The target was a DjlA N-terminal domain-containing co-chaperone protein from Brucella, with this sequence: MRGGIHDNVSRNSRGSMSESIFERISAFLSKKNAVQRVAEDPALASELLLLLHVVVADGNQHPAEIAAFKEIAANNFGIPPEELPEVAEYLKDFGYETTTKQAANMLAEMAPERRLALLSDLMKIACSDHRLDRSETTMIQRIANTLGIKPEELHKVRQASSCG

The starting design was a minibinder of 73 residues: SEAAIVRRFMRGAERRIEREGLSPADALVLRFIAFRRAFRIVRRERRARGEYDEDNDDELRRRVRRLADEAVQ

Co-folded model of the target and the binder:
Amino acid sequence: MRGGIHDNVSRNSRGSMSESIFERISAFLSKKNAVQRVAEDPALASELLLLLHVVVADGNQHPAEIAAFKEIAANNFGIPPEELPEVAEYLKDFGYETTTKQAANMLAEMAPERRLALLSDLMKIACSDHRLDRSETTMIQRIANTLGIKPEELHKVRQASSCG
Amino acid sequence: SEAAIVRRFMRGAERRIEREGLSPADALVLRFIAFRRAFRIVRRERRARGEYDEDNDDELRRRVRRLADEAVQ
């Protein structure tokens, strides 16, 4: 009875090409989520990456710094917790390809107020346990230099922080 | 041996992420730490062999990234 005739009754319609096109159309129609905003804005991705570099400056994972990073992502960058998994996946790849210097250089044309706001966020993360270690100090100084932030401006930001 | 170094750090991070059920943000941080540690060791070894300079940094970073992706597939 069975000749395997059933095998090719054309249950194989379509193709992966149709699915790929559908996925691109769906992504276009929903382009206002956080991961799309980050992927479409290298300056935004660079700001988040610089914050991440401070979190990992000494090579350790600190719960307070991670909590501060999450808070800043939500409050200052509009990345709600439910969208963070997709943003984290994108930022992982971006961060593997982008150095601290490259990220800071991408922000060279930011308005001065925005550069100071970023520096304040960096300091908030670094000072989340009310201490500033040498690795974090070195990293923040390096970022400030690349952004053209003057020493007196950095000093004021540090004094306003919980380290100050 | 560059692949072996990268594999050790990246797989170690993935095992910990799964074992501890880390959140996406915690996982991101741990993966980034593991990547930076692996990259620094590979760079140090190349430098000791006279095979690294600042002009090659981007190429090395791209290679370590490819090795990291392969390590966790």
């Amino acid at each position: 009875m069975r000749g395997g005739i059933h095998d090719n009754v054309s249950r194989n319609s379509r193709g992966s090409m149709s699915e790929s096109i559908f996925e691109r159309i769906s992504a276009f129609l929903s382009k206002k989520n956080a991961v799309q905003r980050v992927a479409e804005d290298p300056a935004l991705a660079s700001e988040l990456l610089l914050l991440l570099h401070v979190v990992v400056a000494d090579g350790n994972q600190h719960p307070a710094e991670i909590a501060a990073f999450k808070e800043i992502a939500a409050n200052n960058f509009g990345i709600p917790p439910e969208e963070l998994p997709e943003v984290a996946e994108y930022l992982k790849d971006f961060g593997y390809e982008t150095t601290t210097k490259q990220a800071a250089n991408m922000l060279a044309e930011m308005a001065p107020e925005r550069r100071l706001a970023l520096l304040s966020d960096l300091m908030k993360i670094a000072c989340s346990d009310h201490r500033l270690d040498r690795s974090e100090t070195t990293m923040i100084q390096r970022i400030a230099n690349t952004l053209g932030i003057k020493p007196e401006e950095l000093h004021k930001v540090r004094q306003a922080s919980s380290c100050g | 041996s560059e692949a072996a170094i990268v594999r050790r750090f990246m797989r170690g991070a993935e095992r910990r992420i799964e074992r501890e059920g880390l959140s996406p943000a915690d996982a991101l941080v741990l993966r980034f730490i593991a990547f930076r540690r692996a990259f620094r060791i590979v760079r140090r070894e190349r430098r000791a062999r006279g095979e690294y300079d600042e002009d090659n940094d981007d190429e090395l970073r791209r290679r370590v990234r490819r090795l990291a992706d392969e390590a966790v597939q």

The binder's second helix lay across a largely hydrophobic patch formed by the target's Leu52, Val55, Val56, Ile66 and Leu91, beside a target loop running from Gly59 to Gln61. Its third helix faced the target's Tyr96 and two acidic neighbors, Asp93 and Glu97. Nothing was measured at the bench: all structures and effects on binding were computed predictions. Each round made one or two swaps in the parent, meaning the best binder up to that point.

Round one made the swap Pro24→Val at the beginning of the second helix, where the proline rested against the target's Pro85. Predicted affinity fell sharply. The variant could not be placed reliably on the target. Proline often suits the first turn of a helix, so its rigidity may have helped this parent.

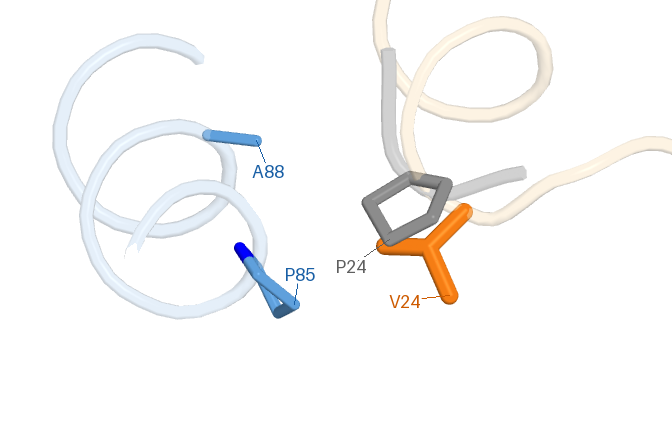
Pro24→Val, with the old side chain in gray, the new one in orange, and the target's Pro85 and Ala88 in blue. Each close-up shows one of several predicted models, with close polar atoms joined by dashes; the description keeps to bonds found in a majority of the models.

Round two combined Arg16→Asn and Arg61→Met. Arg16, in the first helix, only grazed the target's Gln61, while Arg61, in the third, lay against its Tyr96, Glu97 and Thr99. The pair ranked far worse, with no dependable binding mode. Losing positive charge near Glu97 could have mattered, although neither swap was tested alone.

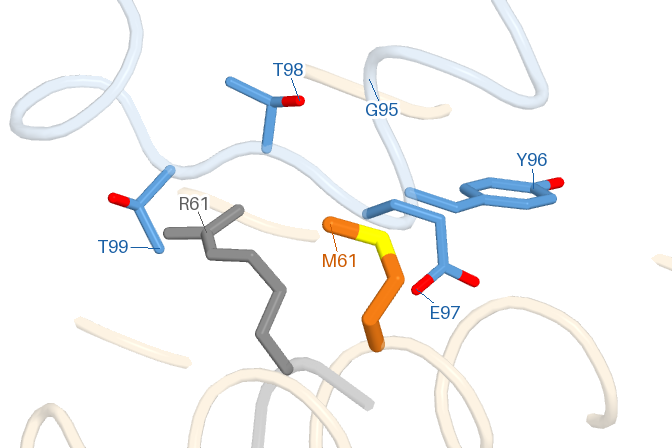
Arg61→Met beside the target's Tyr96, Glu97 and Thr99.

Next came Arg31→His with Arg65→Lys. Arg31 brushed the target's Lys92 and Tyr96, and Arg65 leaned on Tyr96 while forming salt bridges to Asp93 and Glu97. Together the swaps were predicted to be very harmful, and the binder's position became uncertain. Lysine keeps the charge but lacks arginine's broad, flat guanidinium group, which might explain the loss, though the histidine could equally have been responsible.

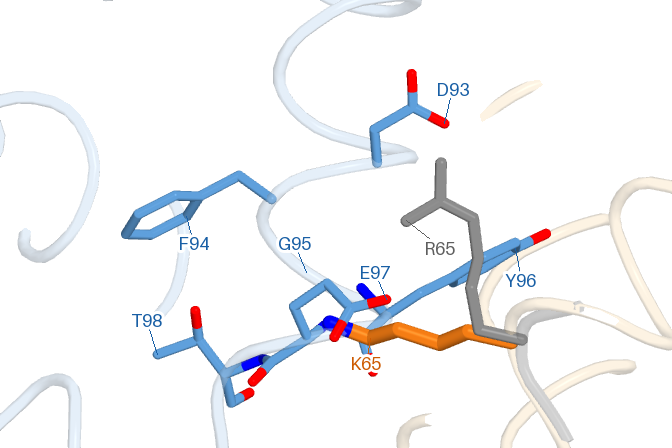
Arg65→Lys with the target's Asp93, Tyr96 and Glu97.

In round four, Asp26→Glu lengthened a second-helix residue that touched the target's Ile66 and made a backbone hydrogen bond to its Gln61. The variant underperformed badly in silico. No trustworthy complex emerged to show why one extra methylene cost this parent so much.

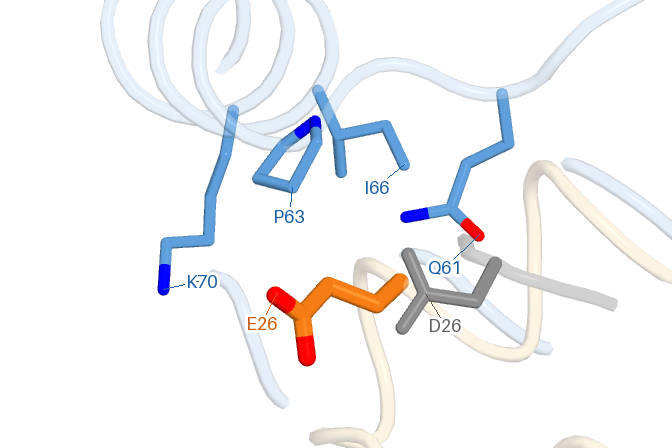
Asp26→Glu near the target's Gln61, Ile66 and Lys70.

Round five tried Phe35→Asp, farther along the same helix, where the ring sat against the target's Tyr96. Predicted affinity was far lower, and the binder found no clear placement. A small, charged side chain that prefers water was probably a poor substitute for a ring covering the tyrosine.

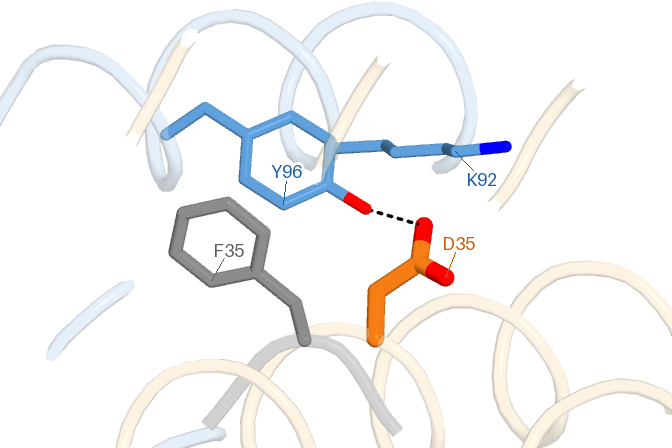
Phe35→Asp alongside the target's Lys92 and Tyr96.

Its neighbor followed, with Arg36→Asn. The arginine had hydrogen-bonded to the target's His53 and lain along Val56. This swap ranked far worse and left the interface unresolved. Asparagine can form hydrogen bonds too, but it was plausibly too short to reach the same surface.

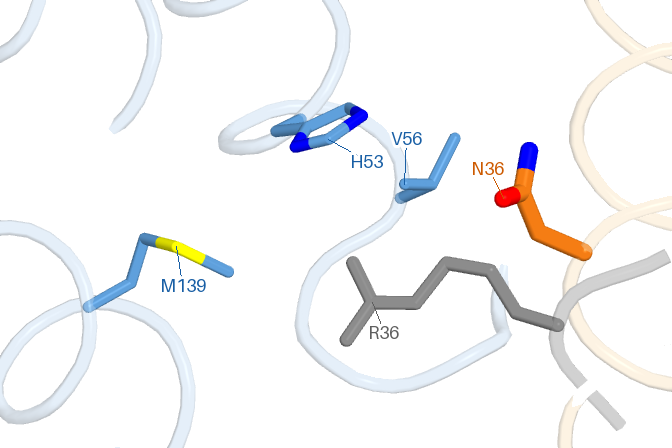
Arg36→Asn with the target's His53, Val56 and Met139.

Round seven paired Ala25→Leu with Ile33→Leu. Ala25 touched the target's Lys70, and Ile33 spanned its Val56, Gly59, Asn60 and Gln61. The pair was predicted to be harmless, ranking about level with the parent, which was retained. Leu25 reached the target's Ile66 and Phe69 as well as Lys70, and Leu33 kept the isoleucine's partners. Elsewhere, the binder's Phe32 met the target's Lys92, while Arg65 lost its salt bridge to Asp93. Gains and losses may have cancelled.

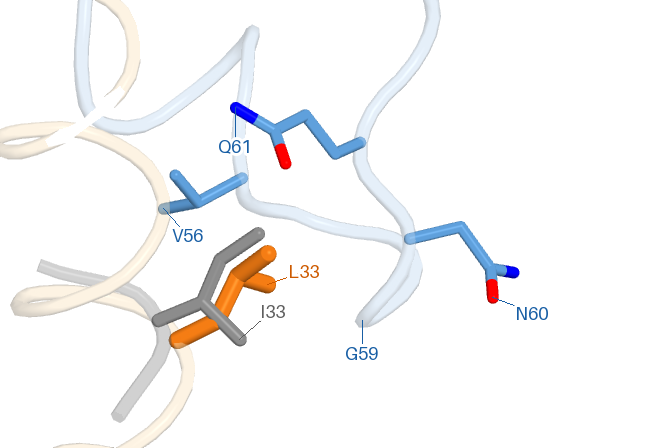
Ile33→Leu beside the target's Val56, Gly59, Asn60 and Gln61.

Round eight made the swap Asp58→Thr in the third helix, at a residue that only skimmed the target's Gln102. Predicted affinity rose sharply, and this variant became the parent. The threonine was just as marginal a contact, but other residues shifted. The binder's Arg62 now met the target's Glu97, its Phe32 traded the target's His53 and Val56 for Leu91 and Lys92, and its Val29 left Gln61. Removing a negative charge from a helix facing acidic residues may have helped, though the local contact did not explain the gain.

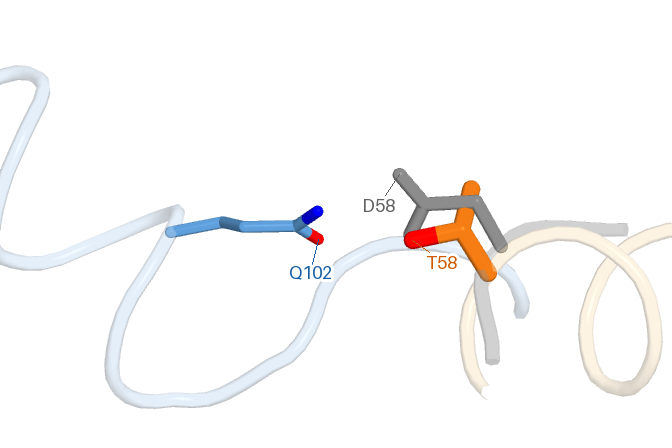
Asp58→Thr near the target's Gln102.

With Thr58 in place, round nine tried Phe32→Leu in the middle of the second helix. The ring had contacted the target's Leu49, Leu52, Leu91, Lys92, Gly95 and Tyr96. The variant outperformed the parent in silico and replaced it. Of those partners, Leu32 kept only Leu52 and Tyr96, while the binder's Arg31 settled against Lys92 and Tyr96. Perhaps the smaller hydrophobic side chain let the helix seat more comfortably.

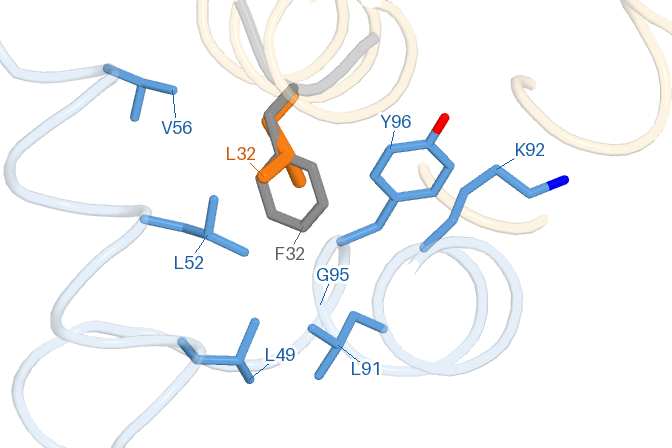
Phe32→Leu among the target's Leu49, Leu52, Leu91 and Tyr96.

Round ten brought Ile33→Met and Phe35→Gln, changing the isoleucine at the target's Val56 and adjoining loop, and the ring at its Tyr96. Predicted affinity fell steeply, and no convincing arrangement of the two chains remained. As in round five, a polar residue at position 35 may have been a poor partner for the tyrosine, but the flexible methionine could also have contributed.

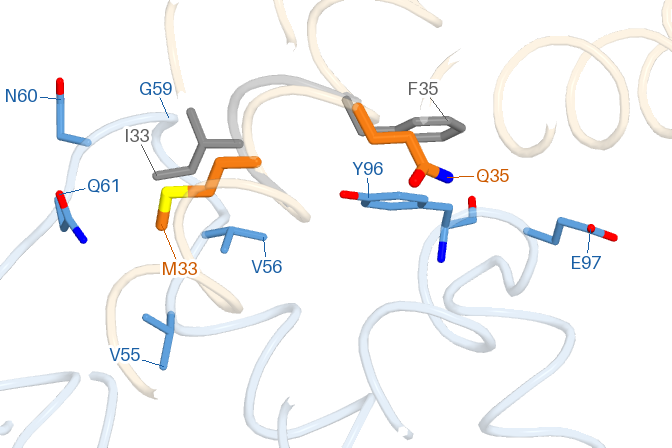
Ile33→Met and Phe35→Gln with the target's Val56, Gly59, Asn60 and Tyr96.

Round eleven applied Pro24→Val to the parent carrying Thr58 and Leu32, whose proline still touched the target's Pro85. It ranked worse, though less drastically than in round one. This time the complex held, with valine against Pro85. Since the partner was unchanged, the cost may have come from backbone flexibility.

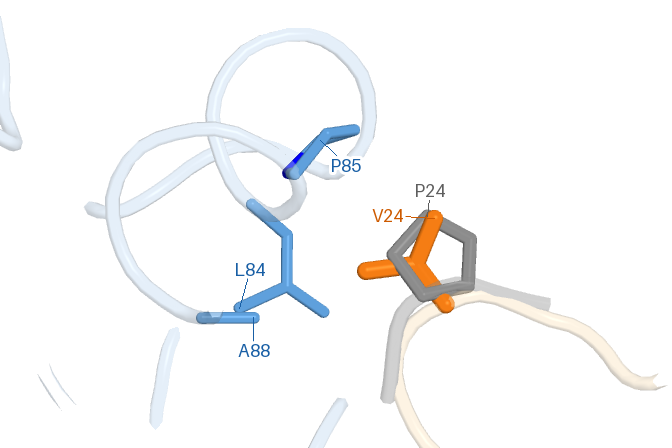
Pro24→Val beside the target's Leu84, Pro85 and Ala88.

Then came Leu22→Asn, in the loop before the second helix, where leucine made only glancing contact with the target's Gln61. Predicted affinity was essentially unchanged, and the parent stayed. Asn22 remained at the fringe, while Gln61 gained a hydrogen bond from the binder's Arg16 and contact with Leu30, and lost Ile33. Such a peripheral position apparently tolerated either a polar or a nonpolar side chain.

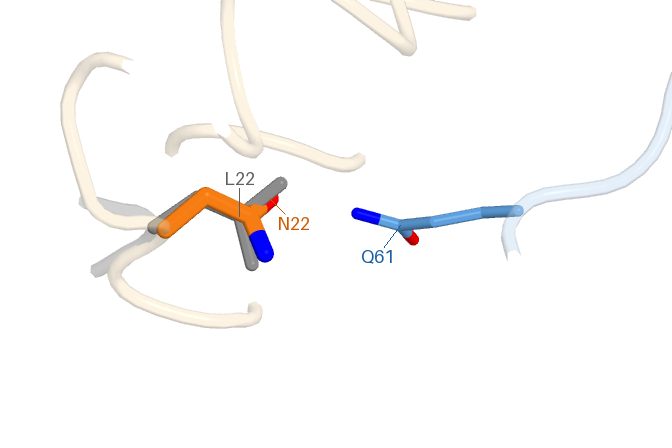
Leu22→Asn near the target's Gln61.

Round thirteen joined Phe35→Met to Arg61→Lys. In this parent, Phe35 met the target's Tyr96, and Arg61 its Glu97 and Thr99. The combination was predicted to be strongly harmful and gave no reliable complex. Hydrophobicity and charge had both been preserved, which suggested that shape or reach mattered at one or both positions.

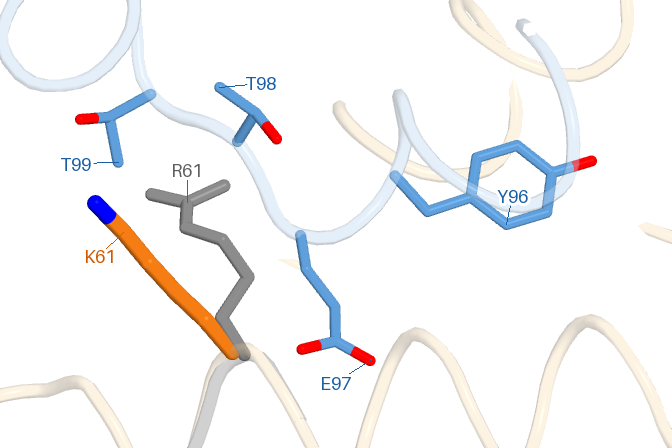
Arg61→Lys with the target's Tyr96, Glu97 and Thr99.

In round fourteen, Arg65→Asn replaced a side chain that lay against the target's Tyr96 and formed a salt bridge with Glu97. It ranked far worse, with the binding geometry left in doubt. Short, neutral asparagine cannot make that salt bridge, so the arginine's charge, length or both were probably important.

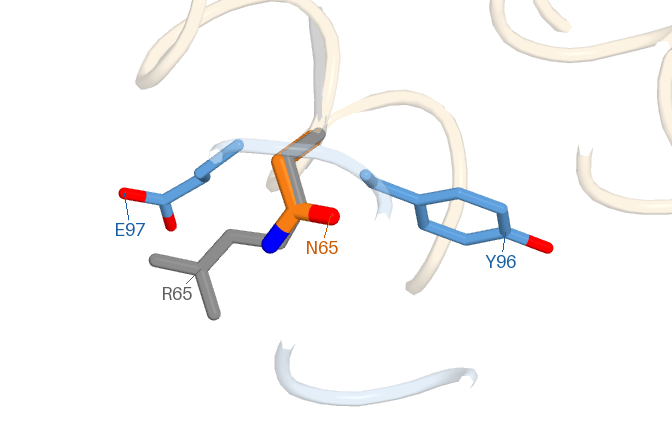
Arg65→Asn beside the target's Tyr96 and Glu97.

Round fifteen combined Pro24→Val and Asp26→Glu. The proline touched the target's Pro85, and the aspartate its Ile66 and, through a backbone hydrogen bond, Gln61. Predicted affinity was higher, and both swaps were carried forward. Val24 reached the target's Leu84 as well as Pro85, and Glu26 kept the aspartate's contacts. The binder's Val29 regained Gln61 as Ile33 lost it, and Arg31 came away from Tyr96.

Valine alone had lowered this same parent's ranking, so the glutamate evidently changed the balance, perhaps by adjusting how the end of the helix sat. Glutamate was never tried alone on this parent. Each swap had ranked far worse in the starting design, which showed how much a swap's effect could depend on the rest of the sequence.

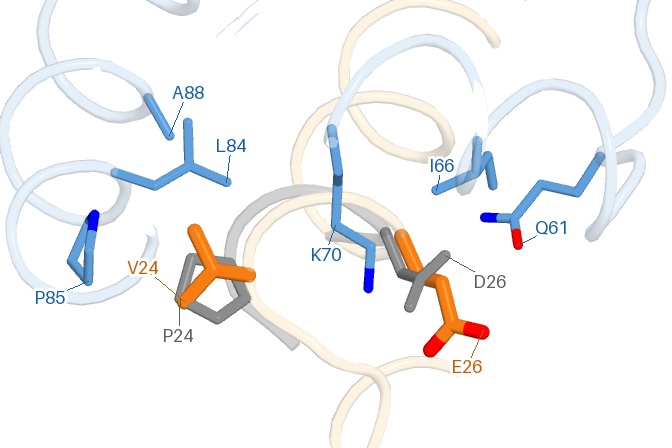
Pro24→Val and Asp26→Glu with the target's Gln61, Ile66, Leu84 and Pro85.

Round sixteen tried Leu32→Val with Asp69→Met. Leu32 now contacted the target's Leu52, Gly95 and Tyr96, while Asp69, in the third helix, sat near the like charge of its Asp93. The variant underperformed by a wide margin in silico. Met69 reached Tyr96, but Val32 touched only Val56. Shortening position 32 may have cost more than relieving the repulsion returned, although the two effects were not separated.

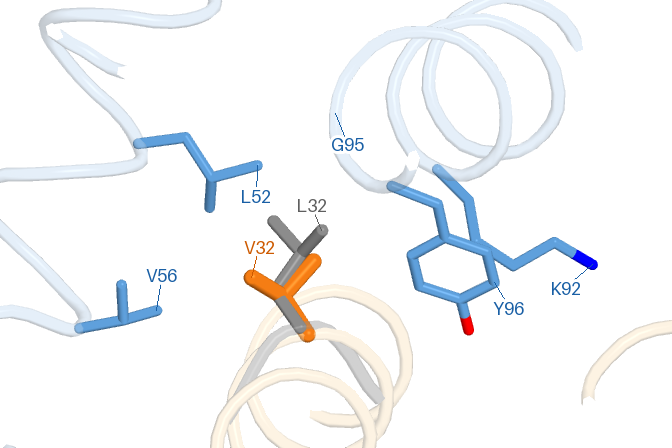
Leu32→Val among the target's Leu52, Val56, Gly95 and Tyr96.

In round seventeen, Leu32→Phe changed the same leucine, still set against the target's Leu52, Gly95 and Tyr96. Predicted affinity fell a long way, and the binder could no longer be positioned with confidence. The result agreed with round nine in favoring leucine. Earlier parents had accommodated the ring, so its bulk may have been harder to fit alongside Val24 and Glu26.

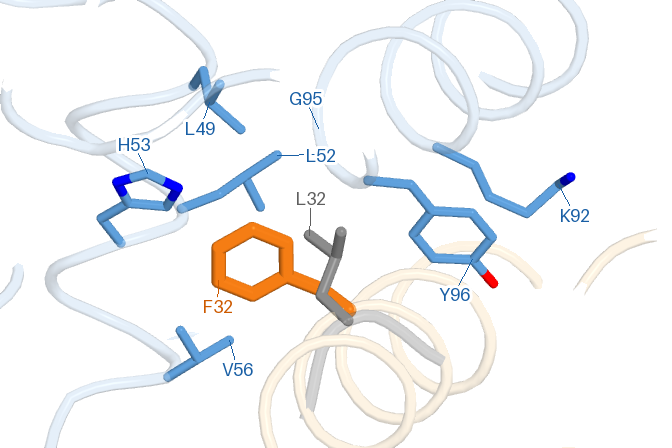
Leu32→Phe with the target's Leu49, Leu52, Gly95 and Tyr96.

Round eighteen made the swap Ile33→Val, where isoleucine covered the target's Val56, Gly59 and Asn60. It ranked far worse. Val33 kept only Val56, a residue that also gained the binder's Val29 and lost its Arg36. Valine was probably too short to reach the loop, which the longer leucine had managed in round seven.

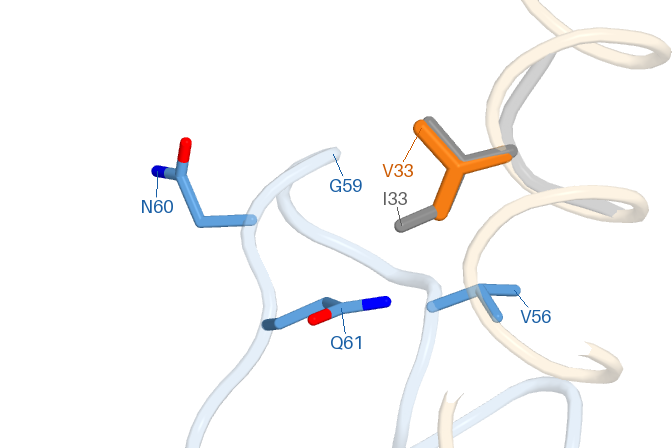
Ile33→Val beside the target's Val56, Gly59, Asn60 and Gln61.

The best design overall came from round fifteen and carried Pro24→Val, Asp26→Glu, Phe32→Leu and Asp58→Thr. It ranked far better than the start, and its interface was predicted with confidence.

Its sequence was: SEAAIVRRFMRGAERRIEREGLSVAEALVLRLIAFRRAFRIVRRERRARGEYDEDNDTELRRRVRRLADEAVQ

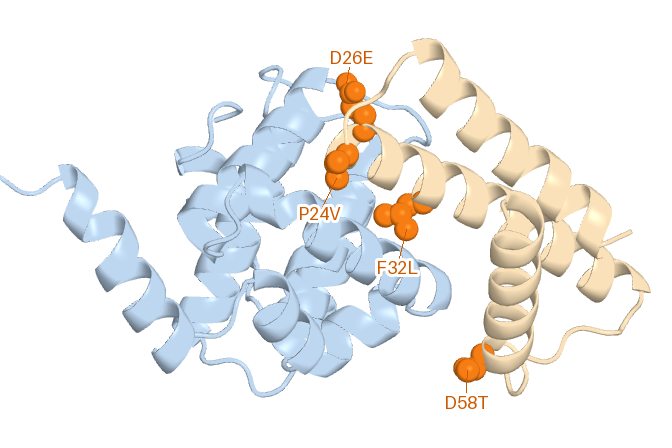
The whole final complex, with the target in pale blue, the binder in pale orange, and side chains that differ from the start as orange spheres.

Against this target, the predictions favored a binder helix with a hydrophobic face of well-matched sizes. Leu28 and Val29 belonged to that face but were never varied. Position 32 did best with leucine, facing the target's Leu52 and Tyr96, and position 33 with a side chain long enough to reach the Gly59 loop, such as isoleucine. Phenylalanine was preferred at 35, against Tyr96, and arginine at 36, along Val56. Val24 and Glu26 were favored as a pair, once Thr58 and Leu32 were present.

On the binder's third helix, the predictions favored neutral threonine over aspartate at 58, and arginine at 65 to meet the target's Asp93 and Glu97. Arginine probably suited 61 too, though it was changed only in paired swaps. They argued against aromatic bulk at 32, valine at 33 and probably at 32, an acid at 35, and short, neutral replacements for the arginines at 36 and 65.